# Designing a nanobody against a DUF2789 protein

The target is a DUF2789 domain-containing protein from Pseudomonadaceae.

Target sequence: MEMPIHKLSTLFDQLGLKSDPASIDAFIGSHMLPDGIKVSEAPFWSPSQAALLKEELLDDADWAPIVDELNERLHPRH

Starting nanobody, numbered sequentially rather than by an antibody scheme: EVQLVESGGGLVQAGGSLGLSCSASGLTSRVHTMGWYRQAPGKQREFVARIYALGNTNYADTVKGRFTISRDNAKNTVYLQMNSLKPEDTAVYYCSSETFSGYHYWGQGTLVTVSS

The two are predicted to dock like this:
């Protein structure tokens, strides 16, 4: 069975990021987003990363929940 | 329709090198992960190398340091450079393309024989 953290790691692989658990945590800790800014609109993506997120991953039923998970983790807990 | 065509297989002596290529057409997948798998006689197909849409790579432990996967997006081609070949690398090598929705597309395979 696939685990959720492995699917987030696969999202990081697709985006060209280091995908081990420590690197994922470090990315999240250093790229927190203000309220109202969705992960797909974040300013820190390269053009290729932004295009992949907006044009390919958000419209895919299998990827969209994983992108939503990353979005939630990039926002301060409330 | 998706077509994957491998080339470059052949007979090579142990310690030698061989480069495989895979020309892809018809890929309309929104996420393109390309890879190489291999199958030796009497064994299950096994993972060799994978390259993700934006260039990250993974390798099986048995080939790390010896094999290199790369892609040329302009030519829609993925390559596998195989160095320091061993007889246990003898197999039919398959190019693959995988969408996250679960489809695997496979080429017909190209035979690599490594003689001692």
């Amino acid at each position: 069975m696939e685990m959720p953290i492995h699917k987030l790691s696969t999202l990081f692989d697709q985006l060209g990021l280091k995908s081990d658990p420590a690197s994922i945590d470090a990315f999240i800790g250093s790229h927190m987003l203000p309220d109202g800014i969705k992960v797909s609109e974040a300013p820190f993506w390269s053009p290729s990363q932004a295009a992949l997120l907006k044009e390919e991953l958000l419209d895919d039923a299998d990827w969209a929940p994983i992108v939503d998970e990353l979005n939630e983790r990039l926002h301060p807990r409330h | 329709e998706v077509q994957l065509v491998e080339s470059g297989g052949g007979l090579v002596q142990a310690g030698g090198s061989l480069g495989l290529s895979c020309s892809a057409s018809g890929l309309t997948s929104r996420v393109h992960t390309m890879g190489w798998y291999r199958q030796a006689p009497g064994k299950q197909r096994e993972f060799v190398a994978r390259i993700y849409a934006l260039g990250n790579t993974n390798y099986a432990d048995t080939v790390k340091g010896r094999f290199t996967i790369s892609r040329d997006n302009a030519k829609n081609t993925v390559y596998l450079q195989m160095n320091s070949l061993k007889p246990e690398d003898t197999a039919v090598y398959y190019c693959s393309s995988e969408t996250f929705s679960g489809y695997h597309y496979w080429g017909q395979g190209t035979l690599v024989t490594v003689s001692s």

All structures and binding outcomes here are predicted by computer, not measured.

## 1. F100V

The predicted effect of F100V on binding is favorable. In the binder's CDR3, valine rests against the target's Asp62, Trp63 and Ile66, just as phenylalanine did. The smaller side chain may let CDR1 settle closer: binder Ser29 gains a hydrogen bond to target Asp60, and the backbone of binder Val31 gains one to Trp63. This mutant becomes the incumbent, the best design so far.

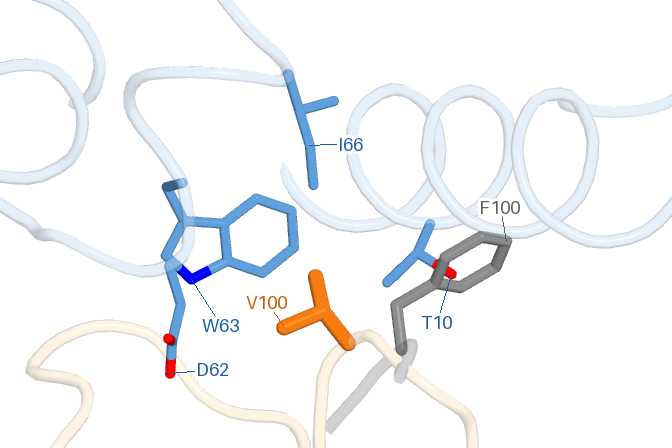
F100V near target Asp62, Trp63 and Ile66, with the old side chain gray, the new one orange and target residues blue. Each close-up shows one of several predicted models, with close polar atoms joined by dashes; only those that persist from model to model count as bonds in the text.

## 2. S29F

The S29F mutant is predicted to bind far less strongly than the incumbent. Ser29, in CDR1, hydrogen-bonds to the target's Asp60 and Trp63, which a phenyl ring cannot do. No reliable pose emerges, so the lost bonds and added bulk are only plausible causes.

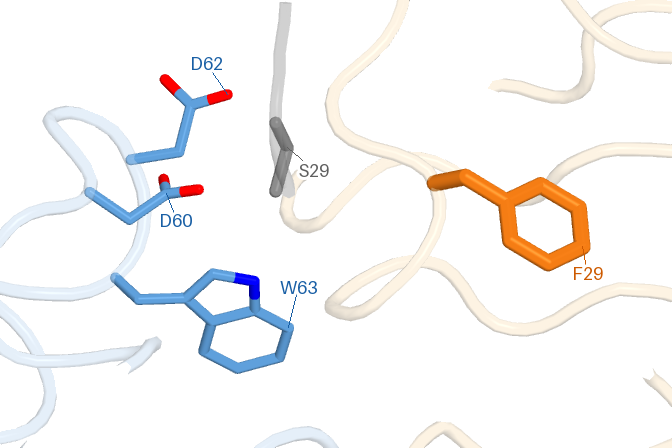
S29F laid onto the earlier pose, beside target Asp60, Asp62 and Trp63.

## 3. L54Y and N56V

With L54Y and N56V, predicted target engagement falls sharply. In the incumbent's CDR2, Leu54 nestles among target Gln14, Leu15, Ser48, Gln49 and Leu52, while Asn56 hydrogen-bonds to the backbone of target Asp13. Tyrosine may be too large, and valine's side chain cannot hydrogen-bond, but the mutant's placement is uncertain and neither replacement is tested alone.

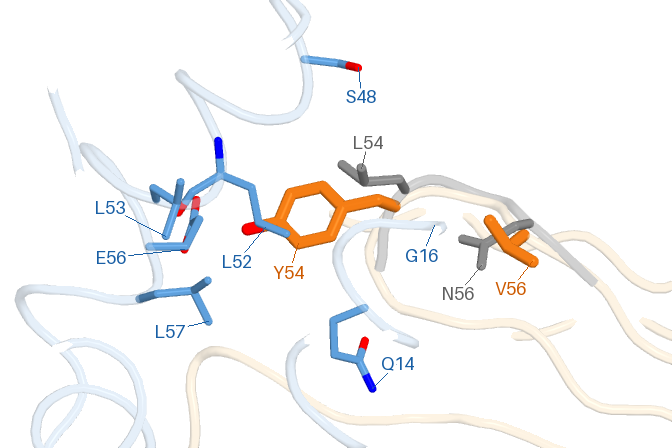
L54Y and N56V laid onto the earlier pose, with target Gln14, Ser48 and Leu52 among the residues drawn.

## 4. T28K

T28K likely makes the nanobody a tighter binder. Thr28, in CDR1, only grazes target Asp62, and lysine finds no lasting partner, so contacts do not explain the gain. A positive charge near this acidic loop may help at a distance. Lys28 is kept.

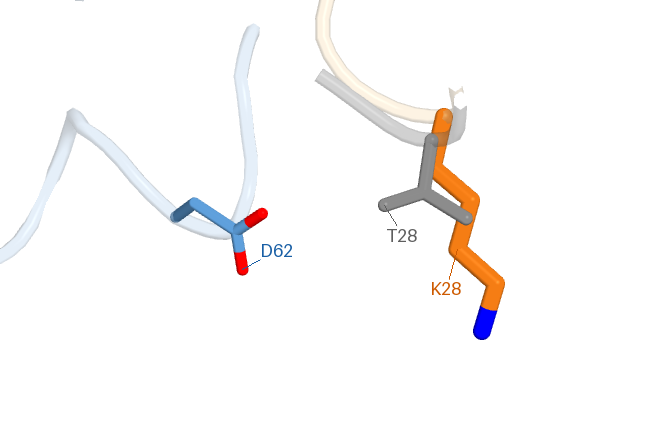
T28K and target Asp62.

## 5. S101R

The computed effect of S101R on binding is detrimental. Ser101, in CDR3, brushes target His6, whereas arginine forms a salt bridge with target Asp62. An exposed ion pair may not repay the cost of shedding water and immobilizing a long side chain. Serine stays.

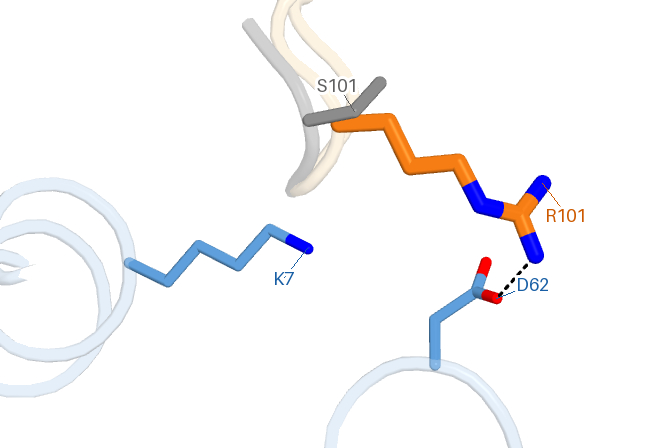
S101R with target Lys7 and Asp62.

## 6. S29N

The S29N mutant is expected to bind less strongly than the incumbent. Asparagine keeps serine's hydrogen bond to target Asp60 but not the one to Trp63. The backbone of binder Val31 also trades its bond to Trp63 for one to target Gln14. In this background, that looser hold on the tryptophan may be costly, and Ser29 remains.

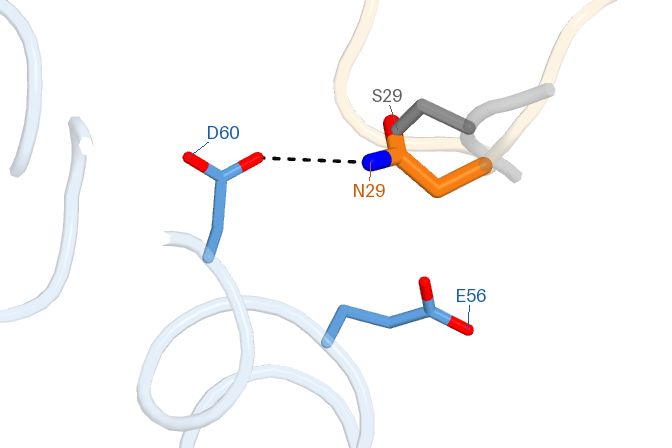
S29N near target Glu56 and Asp60, with the old binder laid onto the new pose.

## 7. Y52F and T57A

Y52F and T57A together improve predicted engagement. In CDR2, Phe52 lies against target Asp13 and Gln14 as tyrosine did, suggesting that the hydroxyl is dispensable. Position 57 makes no stable contact either way, and binder Val100 slips away from target Ile66. The contacts neither explain the gain nor assign credit. Both replacements join the incumbent.

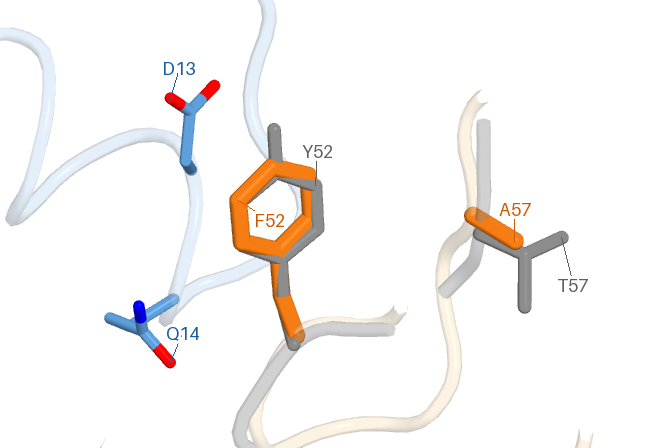
Y52F and T57A with target Asp13 and Gln14.

## 8. F52S

F52S likely makes a much looser binder. Serine still touches target Asp13 and Gln14 and even adds a hydrogen bond to the Asp13 backbone. Binder Leu54 gains contacts with Gln14, but binder Val31 loses its backbone bond to target Trp63. A ring's broad surface seems to be worth more here than extra polar bonds.

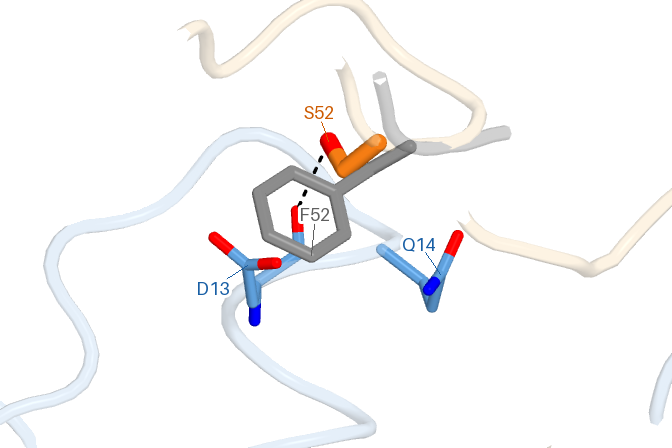
F52S against target Asp13 and Gln14.

## 9. V100P and S101R

The modelled effect of V100P with S101R is unfavorable. Proline preserves valine's packing against target Asp62 and Trp63, while arginine replaces an unengaged serine and again pairs with Asp62. Arginine is the likelier culprit, given its earlier result alone. Neither is kept.

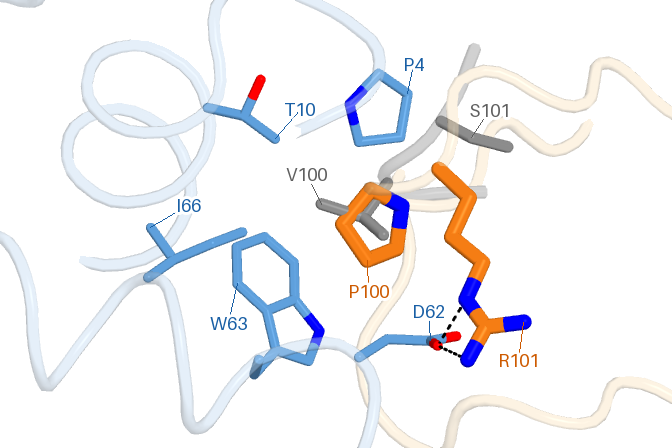
V100P and S101R near target Asp62, Trp63 and Ile66.

## 10. S29N and H32N

The mutant carrying S29N and H32N is predicted to bind more strongly than the incumbent. Where serine bonded to target Asp60 and Trp63, Asn29 bonds to Asp60 and Asp62, and binder Lys28 now forms a salt bridge with Asp62. Asn32, like histidine, only skims target Gln14.

S29N alone was unfavorable earlier, so its value appears to depend on context, whether H32N or the intervening CDR2 replacements. Both asparagines are carried forward.

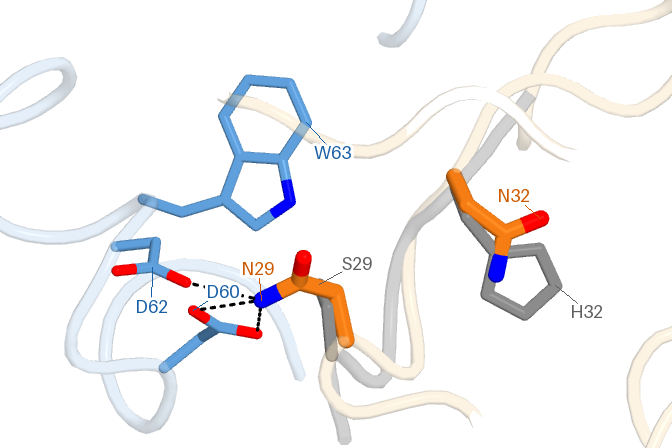
S29N and H32N with target Asp60, Asp62 and Trp63.

## 11. R30N and N32T

R30N with N32T greatly reduces predicted engagement. Binder Arg30 forms a salt bridge with target Glu56, which the short, neutral asparagine hardly reaches. Thr32 gains a hydrogen bond to target Gln14, but the nanobody shifts, and its Lys28 and Asn29 release the target's Asp60 and Asp62. Either replacement could trigger this loss of polar anchors.

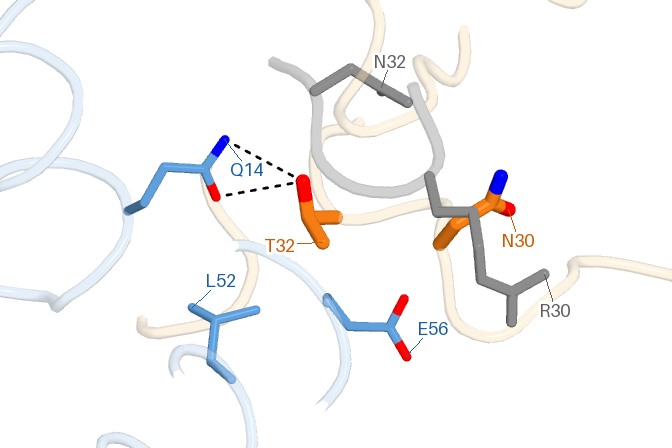
R30N and N32T near target Gln14, Leu52 and Glu56.

## 12. S101R

S101R, now on the updated incumbent, likely loosens binding. Serine has no steady partner, and arginine merely brushes target Asp60 in a shifted pose. With or without a salt bridge, arginine seems a poor fit here.

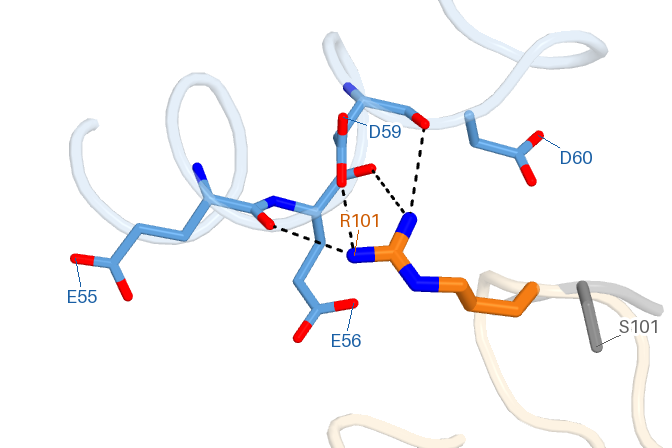
S101R near target Glu56, Asp59 and Asp60, with the old binder laid onto the new pose.

## 13. F52M and V100Y

The predicted effect of F52M with V100Y is strongly detrimental, and no dependable pose is found. Methionine removes the ring lying against target Asp13 and Gln14, while tyrosine restores bulk beside target Asp62 and Trp63. Both run against earlier trends, but their contributions cannot be separated.

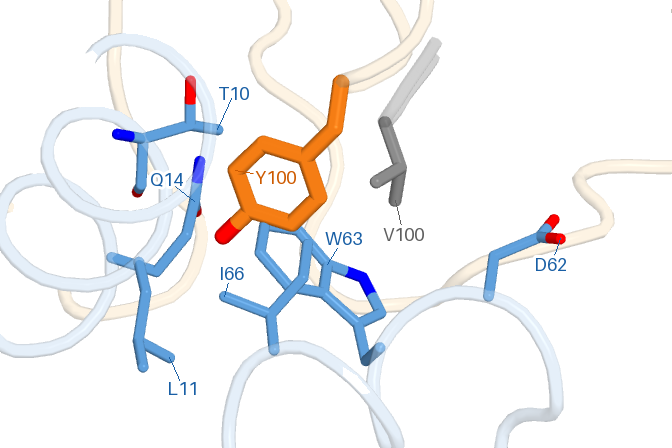
V100Y laid onto the earlier pose, near target Asp62, Trp63 and Ile66.

## 14. N32L

The N32L mutant is expected to bind far less strongly than the incumbent. Asparagine only skims target Gln14, whereas leucine packs against Gln14, Leu57 and Trp63. The pose moves, however, and binder Lys28 and Asn29 lose their bonds to the acidic loop. The new hydrophobic contact apparently comes at their expense.

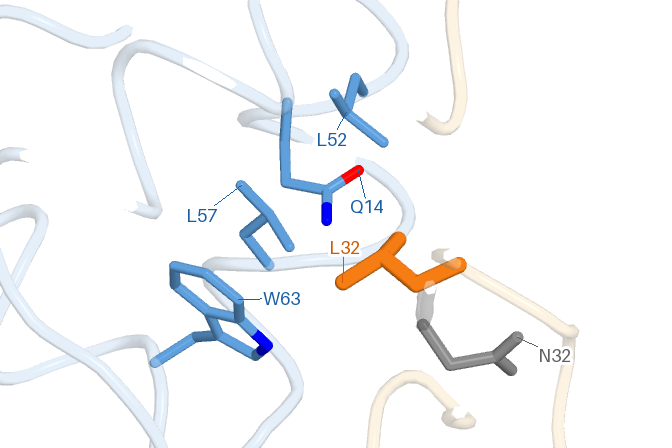
N32L among target Gln14, Leu52, Leu57 and Trp63.

## 15. V31L and M34N

With V31L and M34N, modelled engagement drops steeply. In CDR1, Val31 sits against target Gln14, Glu56, Leu57 and Trp63. Leucine leaves the two hydrophobic partners for Glu56 and Asp60, and its backbone bond switches from Trp63 to Gln14. Binder Lys28 and Asn29 again lose their bonds.

Leucine may fit poorly. But position 34, though it makes no steady target contact, usually faces the nanobody's core, where asparagine could unsettle the loop.

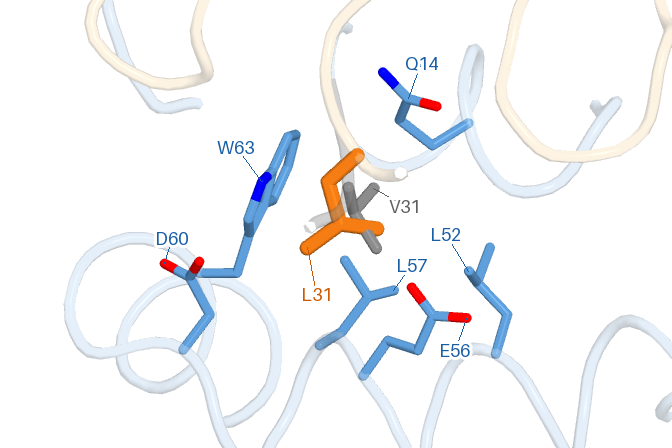
V31L with target Gln14, Glu56, Leu57, Asp60 and Trp63.

## 16. N58D and V100P

N58D with V100P likely makes the binder neither tighter nor looser. Position 58, in CDR2, stays clear of the target, and proline matches valine's contacts with target Asp62 and Trp63. Another compact, nonpolar residue thus seems acceptable at 100. The incumbent stands.

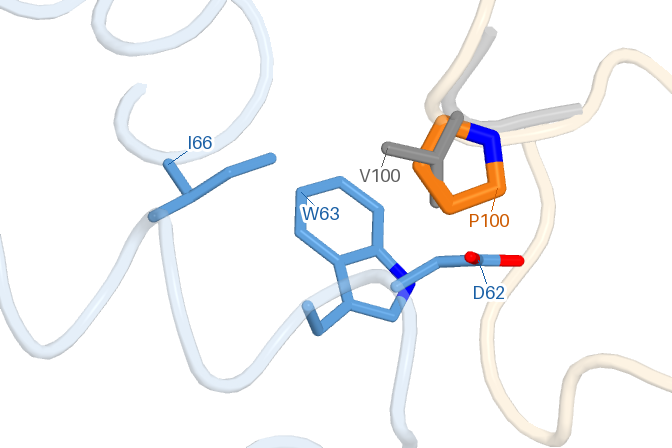
V100P beside target Asp62, Trp63 and Ile66.

## 17. N29Y

The computed effect of N29Y on binding is severely detrimental. Tyrosine gives up asparagine's hydrogen bonds to target Asp60 and Asp62 and finds no lasting contact. Binder Lys28 picks up a salt bridge with Asp60, but binder Val31 loses touch with target Gln14. As with phenylalanine, a ring seems too bulky here.

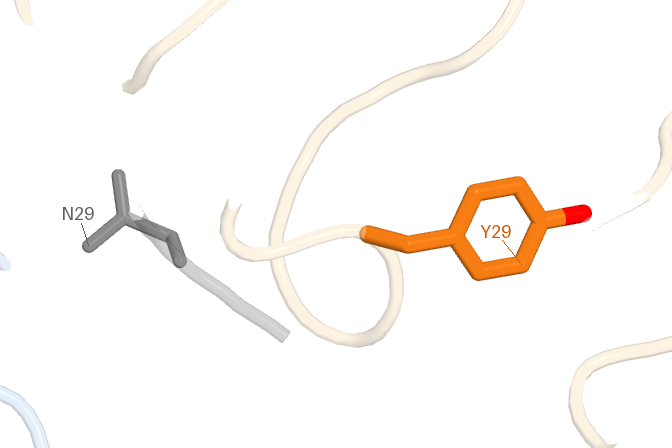
N29Y with the old binder laid onto the new pose and no target residue close enough to draw.

## What the target wants

The best design is mutant 10, carrying T28K, S29N, H32N, Y52F, T57A and F100V. It is predicted to bind far better than the starting nanobody, with moderate confidence in its interface.

Final sequence: EVQLVESGGGLVQAGGSLGLSCSASGLKNRVNTMGWYRQAPGKQREFVARIFALGNANYADTVKGRFTISRDNAKNTVYLQMNSLKPEDTAVYYCSSETVSGYHYWGQGTLVTVSS

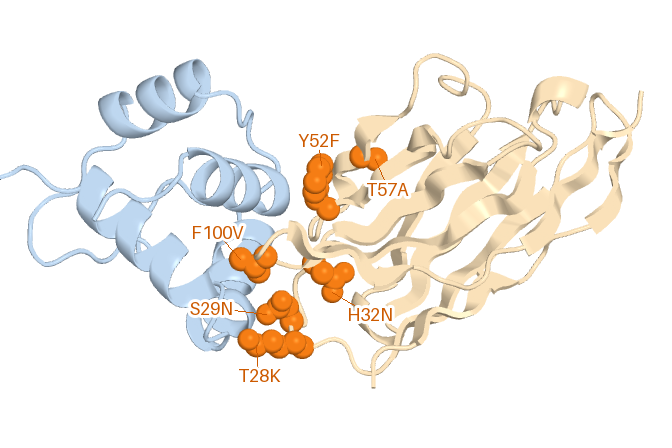
The final complex, with the target pale blue, the binder pale orange and side chains that differ from the start as orange spheres.

The predictions favor a CDR1 that complements the target's acidic residues: Lys28 for Asp62, a small hydrogen-bonding residue at 29 for the Asp60 loop, and Arg30 for Glu56. Beside them, compact nonpolar side chains suit binder positions 31 and 100, which both meet target Trp63.

Around target Gln14, the favored binder offers an aromatic ring at 52 and hydrogen bonds from Thr33 and the Ala53 backbone. Its Leu54 packs against target Leu15 and Leu52, and its Asn56 bonds to the target's Asp13 backbone. Support for binder positions 30, 31, 54 and 56 rests on contacts and paired replacements, and 33 and 53 are never varied.

The predictions discourage rings at binder positions 29 and 100, serine at 52, leucine at 32 and arginine at 101. Above all, they disfavor new contacts that pull CDR1 away from the target's acidic loop.